Design review of a minibinder against a bacterial anti-sigma factor antagonist

The binder covered a largely helical face of the anti-sigma factor antagonist, where leucines, a methionine and aromatic side chains lay among serines and basic residues. All structures and binding effects described here were computed, not measured.

Target sequence: MKFTVDHDDNVVIFTLKEQRLDSSTAPEIKAELLIVCQPTISALVVDLSRVDYADSSCLSALLLAYRQLRDHNIPIALVGVRETIRNLFRISQMEWLFGFYPTVKAAMQELQAQSSS

Starting binder, 86 residues: SSPEVEAIKEDLLRPGGPEDPEDALLYLLEINLYAMSEDPEAQREAVELYDLLERNERAMRAVRESPLEPARVALAQVLAFVRANR

Backbone model:
Amino acid sequence: MKFTVDHDDNVVIFTLKEQRLDSSTAPEIKAELLIVCQPTISALVVDLSRVDYADSSCLSALLLAYRQLRDHNIPIALVGVRETIRNLFRISQMEWLFGFYPTVKAAMQELQAQSSS
Amino acid sequence: SSPEVEAIKEDLLRPGGPEDPEDALLYLLEINLYAMSEDPEAQREAVELYDLLERNERAMRAVRESPLEPARVALAQVLAFVRANR
Repeated sequence: MKFTVDHDDNVVIFTLKEQRLDSSTAPEIKAELLIVCQPTISALVVDLSRVDYADSSCLSALLLAYRQLRDHNIPIALVGVRETIRNLFRISQMEWLFGFYPTVKAAMQELQAQSSS
Repeated sequence: SSPEVEAIKEDLLRPGGPEDPEDALLYLLEINLYAMSEDPEAQREAVELYDLLERNERAMRAVRESPLEPARVALAQVLAFVRANR
């Protein structure tokens, strides 16, 4: 199983189960991300805590999710991103597109705080 | 080429270019990811897309006025090397 999808109210929690995200796995992940990125959700949480390796194909899938949700002001939270993968976001100039959190709980707390403005 | 790439090409070729300046920034990021790929076909796609971006005055203005301008300059240098094909 490459991923699971869970819902907490209107928040979609997309959990990657694979340790390696490369061009062999990214197309299926991209397709499912686009399915869940609907204008009716309040946020997308992508749990990367099990992921040891990611390349540009993973970042491309996440960039597409950002483009899909941007017009609806729907935030994307990335959870458990290891420092080596976090550095890929930095050198790709994509760190500003996402919120980064150590846990799903932390991400959910921040998303709830943002929605109670 | 993929539907995402074709959509970017169409938007950059449209008169006036992308209506939302942020789209130009997102296109630059996509081009950079293609340039980072080990696949030579993706690198060629990056060259083609960057050429379209560079010719679009509105898109380039958005990039030059953004914090991403240093990244654009670095990308241009990488792609000039790819184009020369050594």

Each candidate was made from the parent, the best design at that point, and compared with it. Mutations always refer to the binder, and target residues are marked as such.

Candidate 1. L29I changed a helix 2 leucine that lay against target L63, Q93 and M94. Predicted binding was essentially unchanged, and the parent stayed. Isoleucine kept those contacts and reached target W96, suggesting that either hydrophobic shape suited the site.

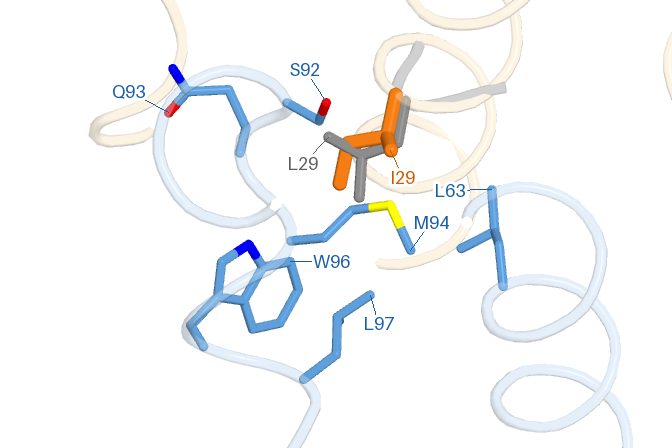
L29I near target L63, Q93, M94 and W96, with the old side chain gray, the new one orange and target residues blue. Dashes in these pictures mark polar contacts in a single prediction; the text follows the consensus of the predictions, so the two can differ.

Candidate 2. Y27A/V73T changed a helix 2 tyrosine that grazed target R67 and a helix 5 valine with no steady target contact. The complex was predicted to be more stable, and this became the parent. Neither new residue gained a contact, so the benefit may have been indirect. Elsewhere, binder E4 formed a hydrogen bond to target S60, and binder L26 a backbone hydrogen bond to target R67.

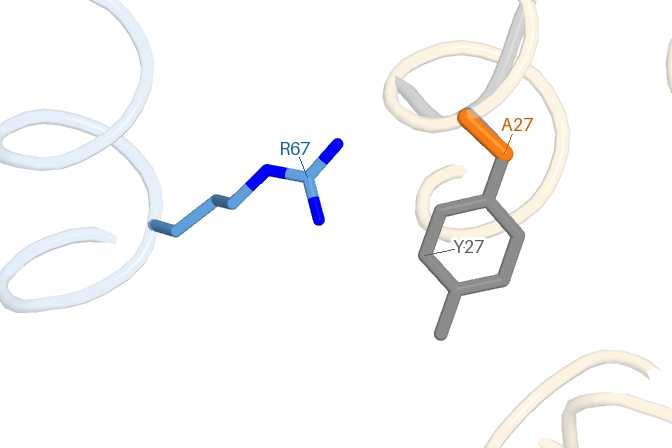
Y27A beside target R67.

Candidate 3. A7R replaced a helix 1 alanine that only brushed target R67. Predicted binding fell sharply, and the mutation was dropped. The new arginine sat close to target R67, so repulsion between positive charges may have contributed in this parent.

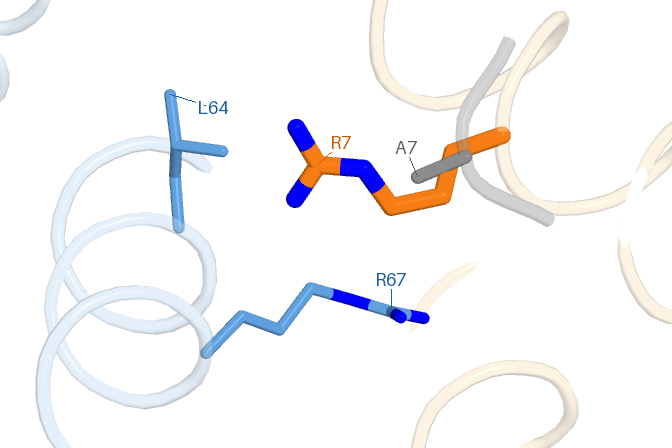
A7R with target L64 and R67.

Candidate 4. E4P/N32H changed a helix 1 glutamate, salt-bridged to target K30 and hydrogen-bonded to target S60, and a helix 2 asparagine at the edge of target S92. Binding was predicted to stay about level, leaving the parent in place. Proline lost both interactions, while histidine hydrogen-bonded to the target S92 backbone, possibly offsetting the loss.

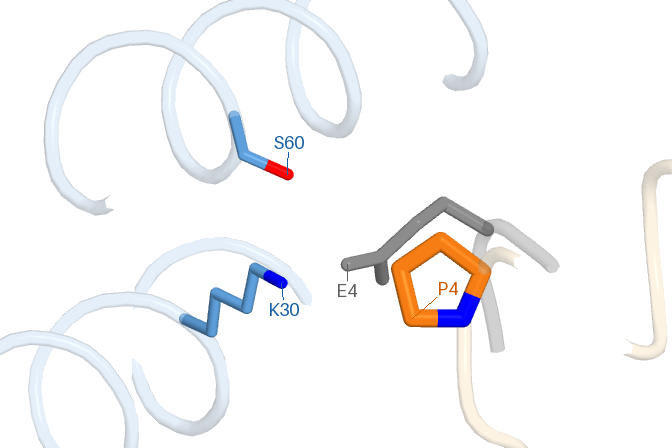
E4P with target K30 and S60.

Candidate 5. L33W/L68A changed a helix 2 leucine seated among target S56, L59, S60 and M94, and a loop leucine touching target Q93. The modelled complex was far less stable, and the pair was discarded. Tryptophan spread to target D55, L88 and S92, while alanine met target W96. Binder E4 and L26 lost their hydrogen bonds, so the bulky ring may have shifted the binder, though its effect was not isolated.

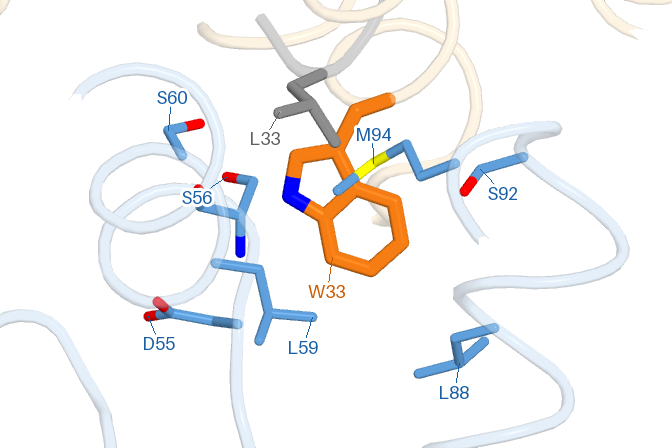
L33W among target D55, S56, L59, S60, L88, S92 and M94.

Candidate 6. E22Y/M36S changed two helix 2 residues. The glutamate hydrogen-bonded to target Y66, salt-bridged to target R70 and touched target W96, while the methionine skimmed target L88, I91 and S92. Predicted binding was about flat, and the parent stayed. Tyrosine kept the hydrogen bond and packing, and serine only grazed target S56. The salt bridge at position 22 therefore looked dispensable.

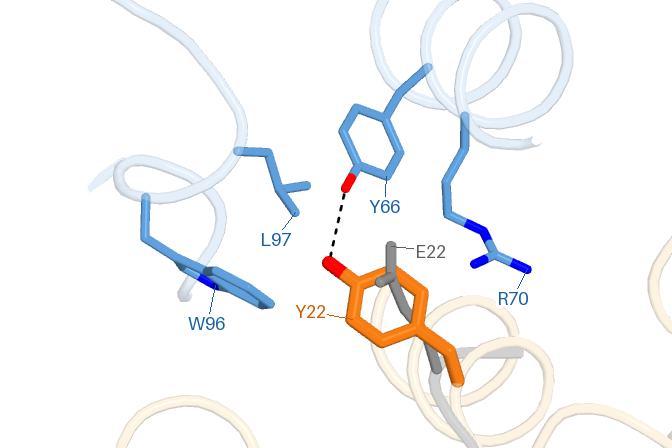
E22Y with target Y66, R70 and W96.

Candidate 7. D20Y/N32I replaced a loop aspartate, salt-bridged to target R70 but near the like-charged target D71, and the asparagine bordering target S92. The prediction showed little change, so neither was kept. Tyrosine found no steady contact, while isoleucine settled against target S92, perhaps compensating for the lost bridge.

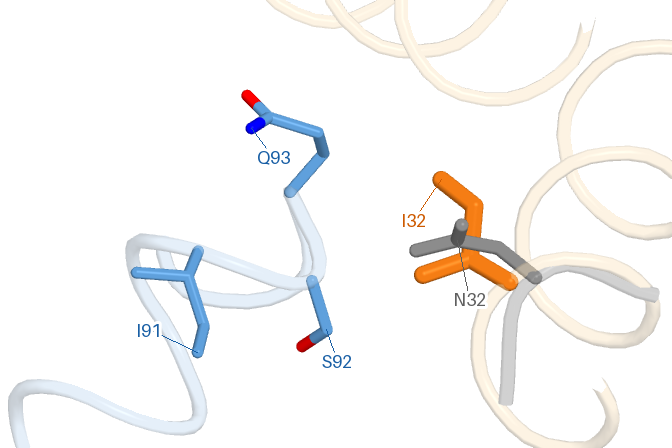
N32I with target I91, S92 and Q93.

Candidate 8. Y34L/M36F changed a helix 2 tyrosine that brushed target S60 and the methionine near target L88, I91 and S92. The complex was predicted to be much less stable, and the parent was retained. Neither new side chain held a steady target contact. Losing such marginal contacts did not explain so large a drop.

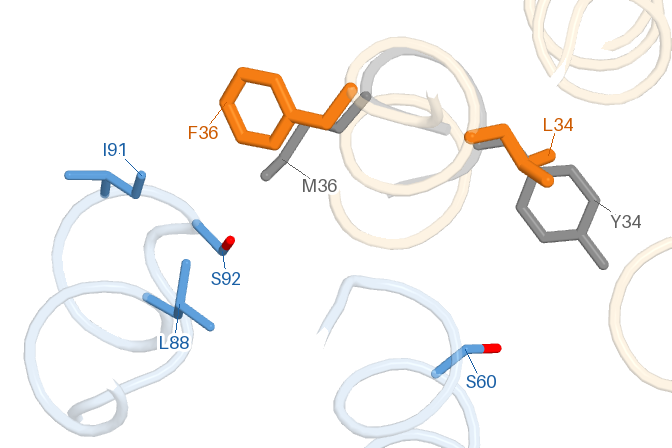
Y34L/M36F with target S60, L88, I91 and S92.

Candidate 9. L29D/L33V replaced the leucine against target Q93, M94 and W96 and the leucine against target S56, L59, S60 and M94. Predicted binding dropped steeply, and both mutations were set aside. Aspartate made only glancing contacts, and valine no longer reached target M94. A charge in a greasy patch and a shorter neighbor probably undermined the hydrophobic center, though their shares could not be separated.

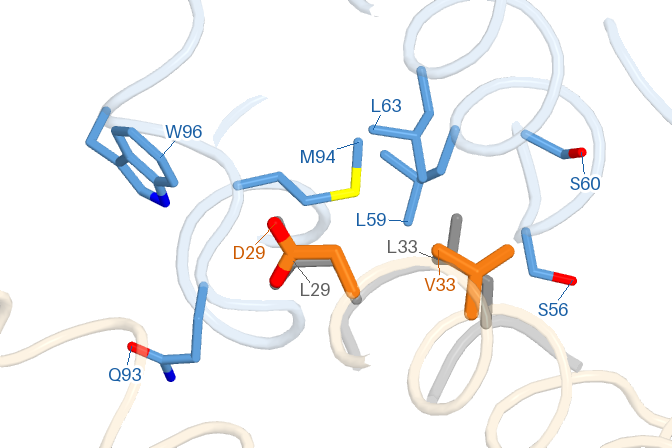
L29D/L33V with target S56, L59, S60, Q93, M94 and W96.

Candidate 10. Y34A/M36G trimmed the tyrosine near target S60 and the methionine near target L88, I91 and S92. Computed binding was about the same, and the parent stood. Neither small residue touched the target steadily. The original side chains thus seemed unnecessary, hinting that candidate 8 suffered from what it introduced.

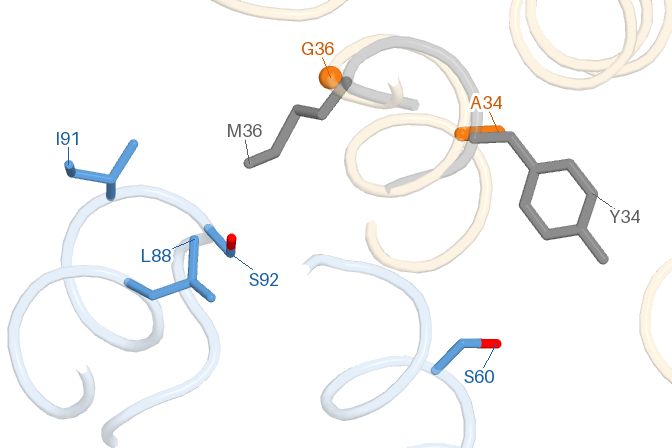
Y34A/M36G with target S60, L88, I91 and S92.

Candidate 11. I8R/E30V changed a helix 1 isoleucine that grazed target R67 and a helix 2 glutamate that hydrogen-bonded to target S60 and lay against target L63. The predicted complex was far less stable, and the pair was dropped. No reliable binding position emerged, so new contacts could not be read. Loss of the hydrogen bond, or disruption of the binder's fold by arginine, could have been responsible.

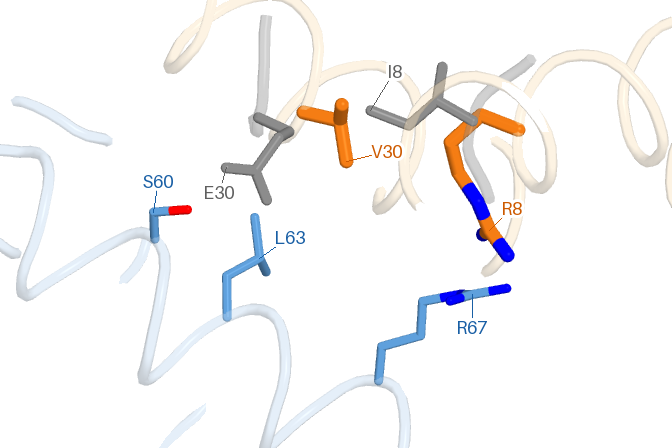
I8R/E30V with target S60, L63 and R67.

Candidate 12. D20Q/A71Q replaced the aspartate bridging to target R70 and a helix 5 alanine just touching target Q93. Predicted binding went down, and the parent stayed. Binder Q20 lost the bridge, while binder Q71 rested against target Q93. Candidate 7 had lost the same bridge without a net cost, so that loss was an uncertain explanation.

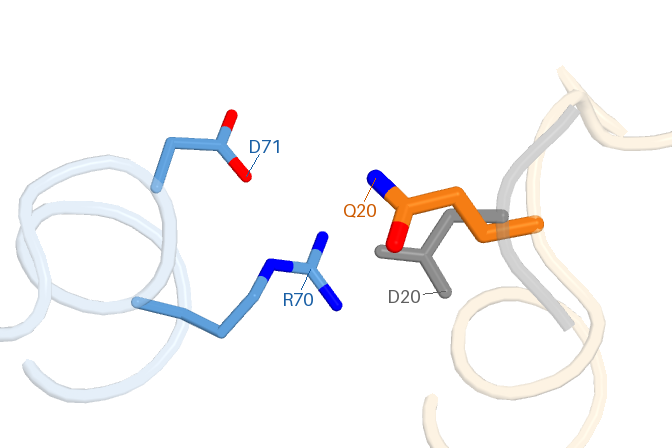
D20Q with target R70 and D71.

Candidate 13. L68E changed the loop leucine that contacted target Q93. Binding was predicted to improve, making this the new parent. Glutamate lay against target W96 instead, binder M36 closed on target I91 and S92, and binder P70 met target Q93. A polar side chain may have suited this probably exposed loop and let its surroundings settle.

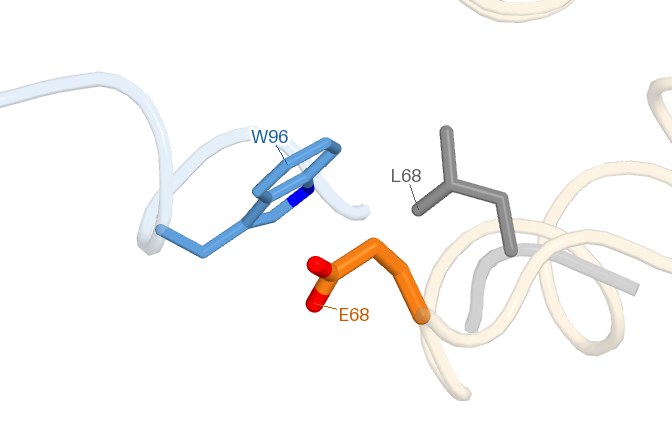
L68E beside target W96, with the old binder laid onto the new pose.

Candidate 14. A7R again replaced the alanine near target R67, now in the parent carrying E68. The complex was predicted to be about equally stable, and the mutation was not kept. This time arginine rested against target R67. The penalty in candidate 3 apparently depended on the parent or pose, so it was no fixed rule about charge.

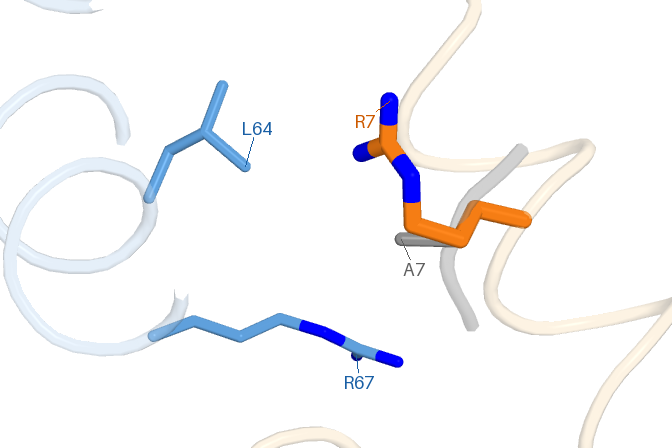
A7R with target L64 and R67.

Candidate 15. E68D shortened the loop glutamate lying against target W96. Predicted binding held roughly steady, and E68 remained. Aspartate kept that contact, suggesting that either acidic side chain could serve.

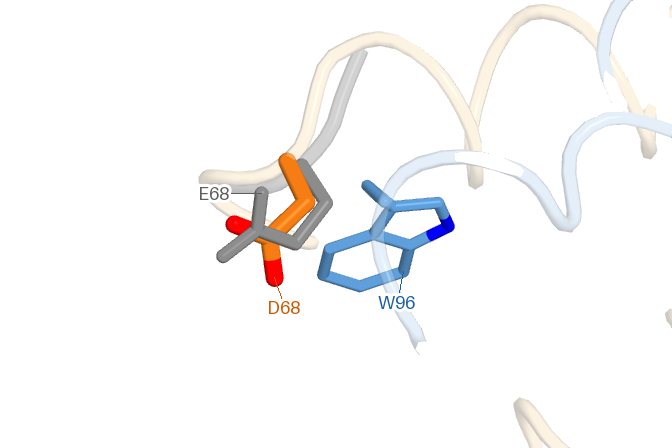
E68D beside target W96.

Candidate 16. M36Y/P70K changed the methionine now against target I91 and S92 and a helix 5 proline against target Q93 and W96. Modelled binding weakened, and the parent stayed. Tyrosine had no steady contact, and lysine kept only target W96. As in candidate 8, a ring at position 36 may have fitted poorly, but losing the rigid proline could also have mattered.

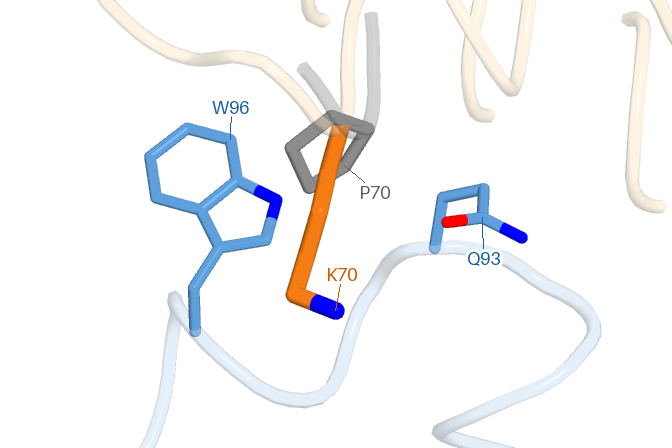
P70K with target Q93 and W96.

Candidate 17. A7D/E22M changed the alanine near target R67 and the glutamate bonded to target Y66 and R70. The complex was predicted to be more stable, and this became the parent. Aspartate lay against target R67, and methionine against target Y66, R70 and W96. An acid beside arginine and a flexible nonpolar chain among aromatic rings were both plausible gains, but neither was tested alone.

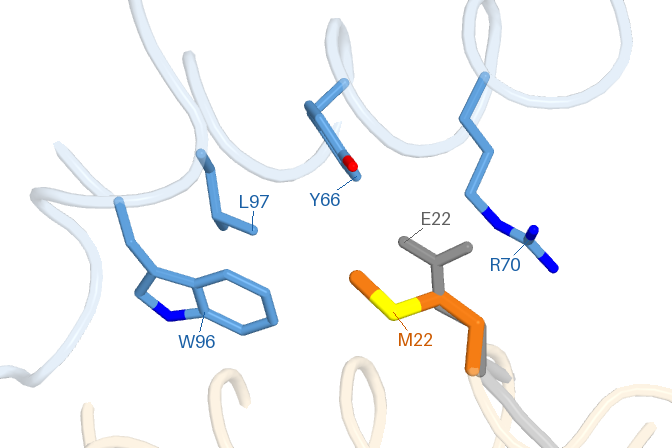
E22M with target Y66, R70 and W96.

Candidate 18. L25V/N32L changed a helix 2 leucine that skimmed target W96 and the asparagine bordering target I91, S92 and Q93. Predicted binding was about level, and the parent stayed. Valine met target W96 and leucine met target S92. As with histidine and isoleucine at position 32, closer contact brought no evident net gain.

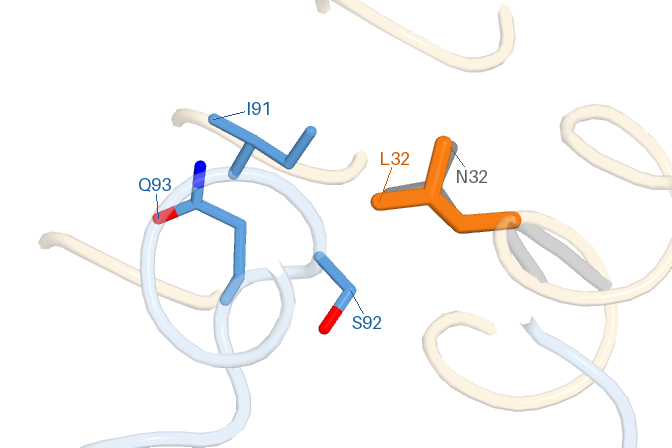
N32L with target I91, S92 and Q93.

The best design was candidate 17, carrying A7D/E22M/Y27A/L68E/V73T. It was predicted to bind far better than the start, with a confidently modelled interface.

Final binder: SSPEVEDIKEDLLRPGGPEDPMDALLALLEINLYAMSEDPEAQREAVELYDLLERNERAMRAVRESPEEPARTALAQVLAFVRANR

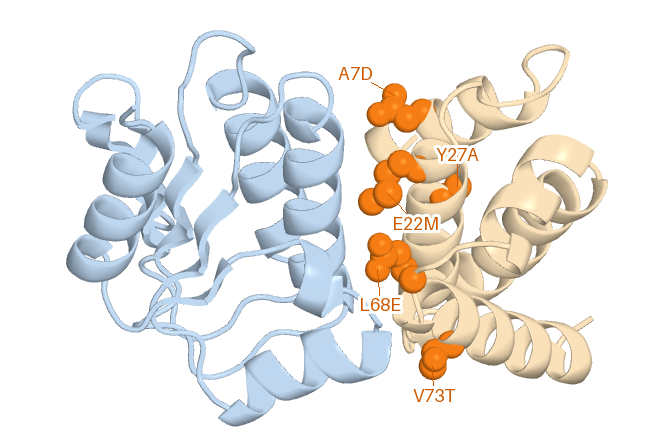
The final complex, with the target pale blue, the binder pale orange and side chains that differ from the start as orange spheres.

Overall, the predictions favored a hydrophobic center on helix 2: leucine or isoleucine at 29, leucine at 33 against target L59 and M94, and L26 along target Y66 and R67. Binder E30 supplied a hydrogen bond to target S60, and M22 lay against target Y66 and W96. Acidic side chains complemented the target's basic residues, with binder E4 at target K30, D7 and D11 at target R67, and D20 and D23 at target R70, although not every salt bridge was essential. Around target Q93 and W96, the favored design had an acid at 68, supported by binder P70, T73, A74 and Q77.

Position 32 tolerated varied side chains, and 34 and 36 tolerated small ones. The predictions argued against a charge at 29, a larger or smaller residue at 33, aromatic rings at 36 and the I8R/E30V combination, though each warning came from paired mutations. Arginine at 7 was harmful or neutral in the predictions, depending on the parent.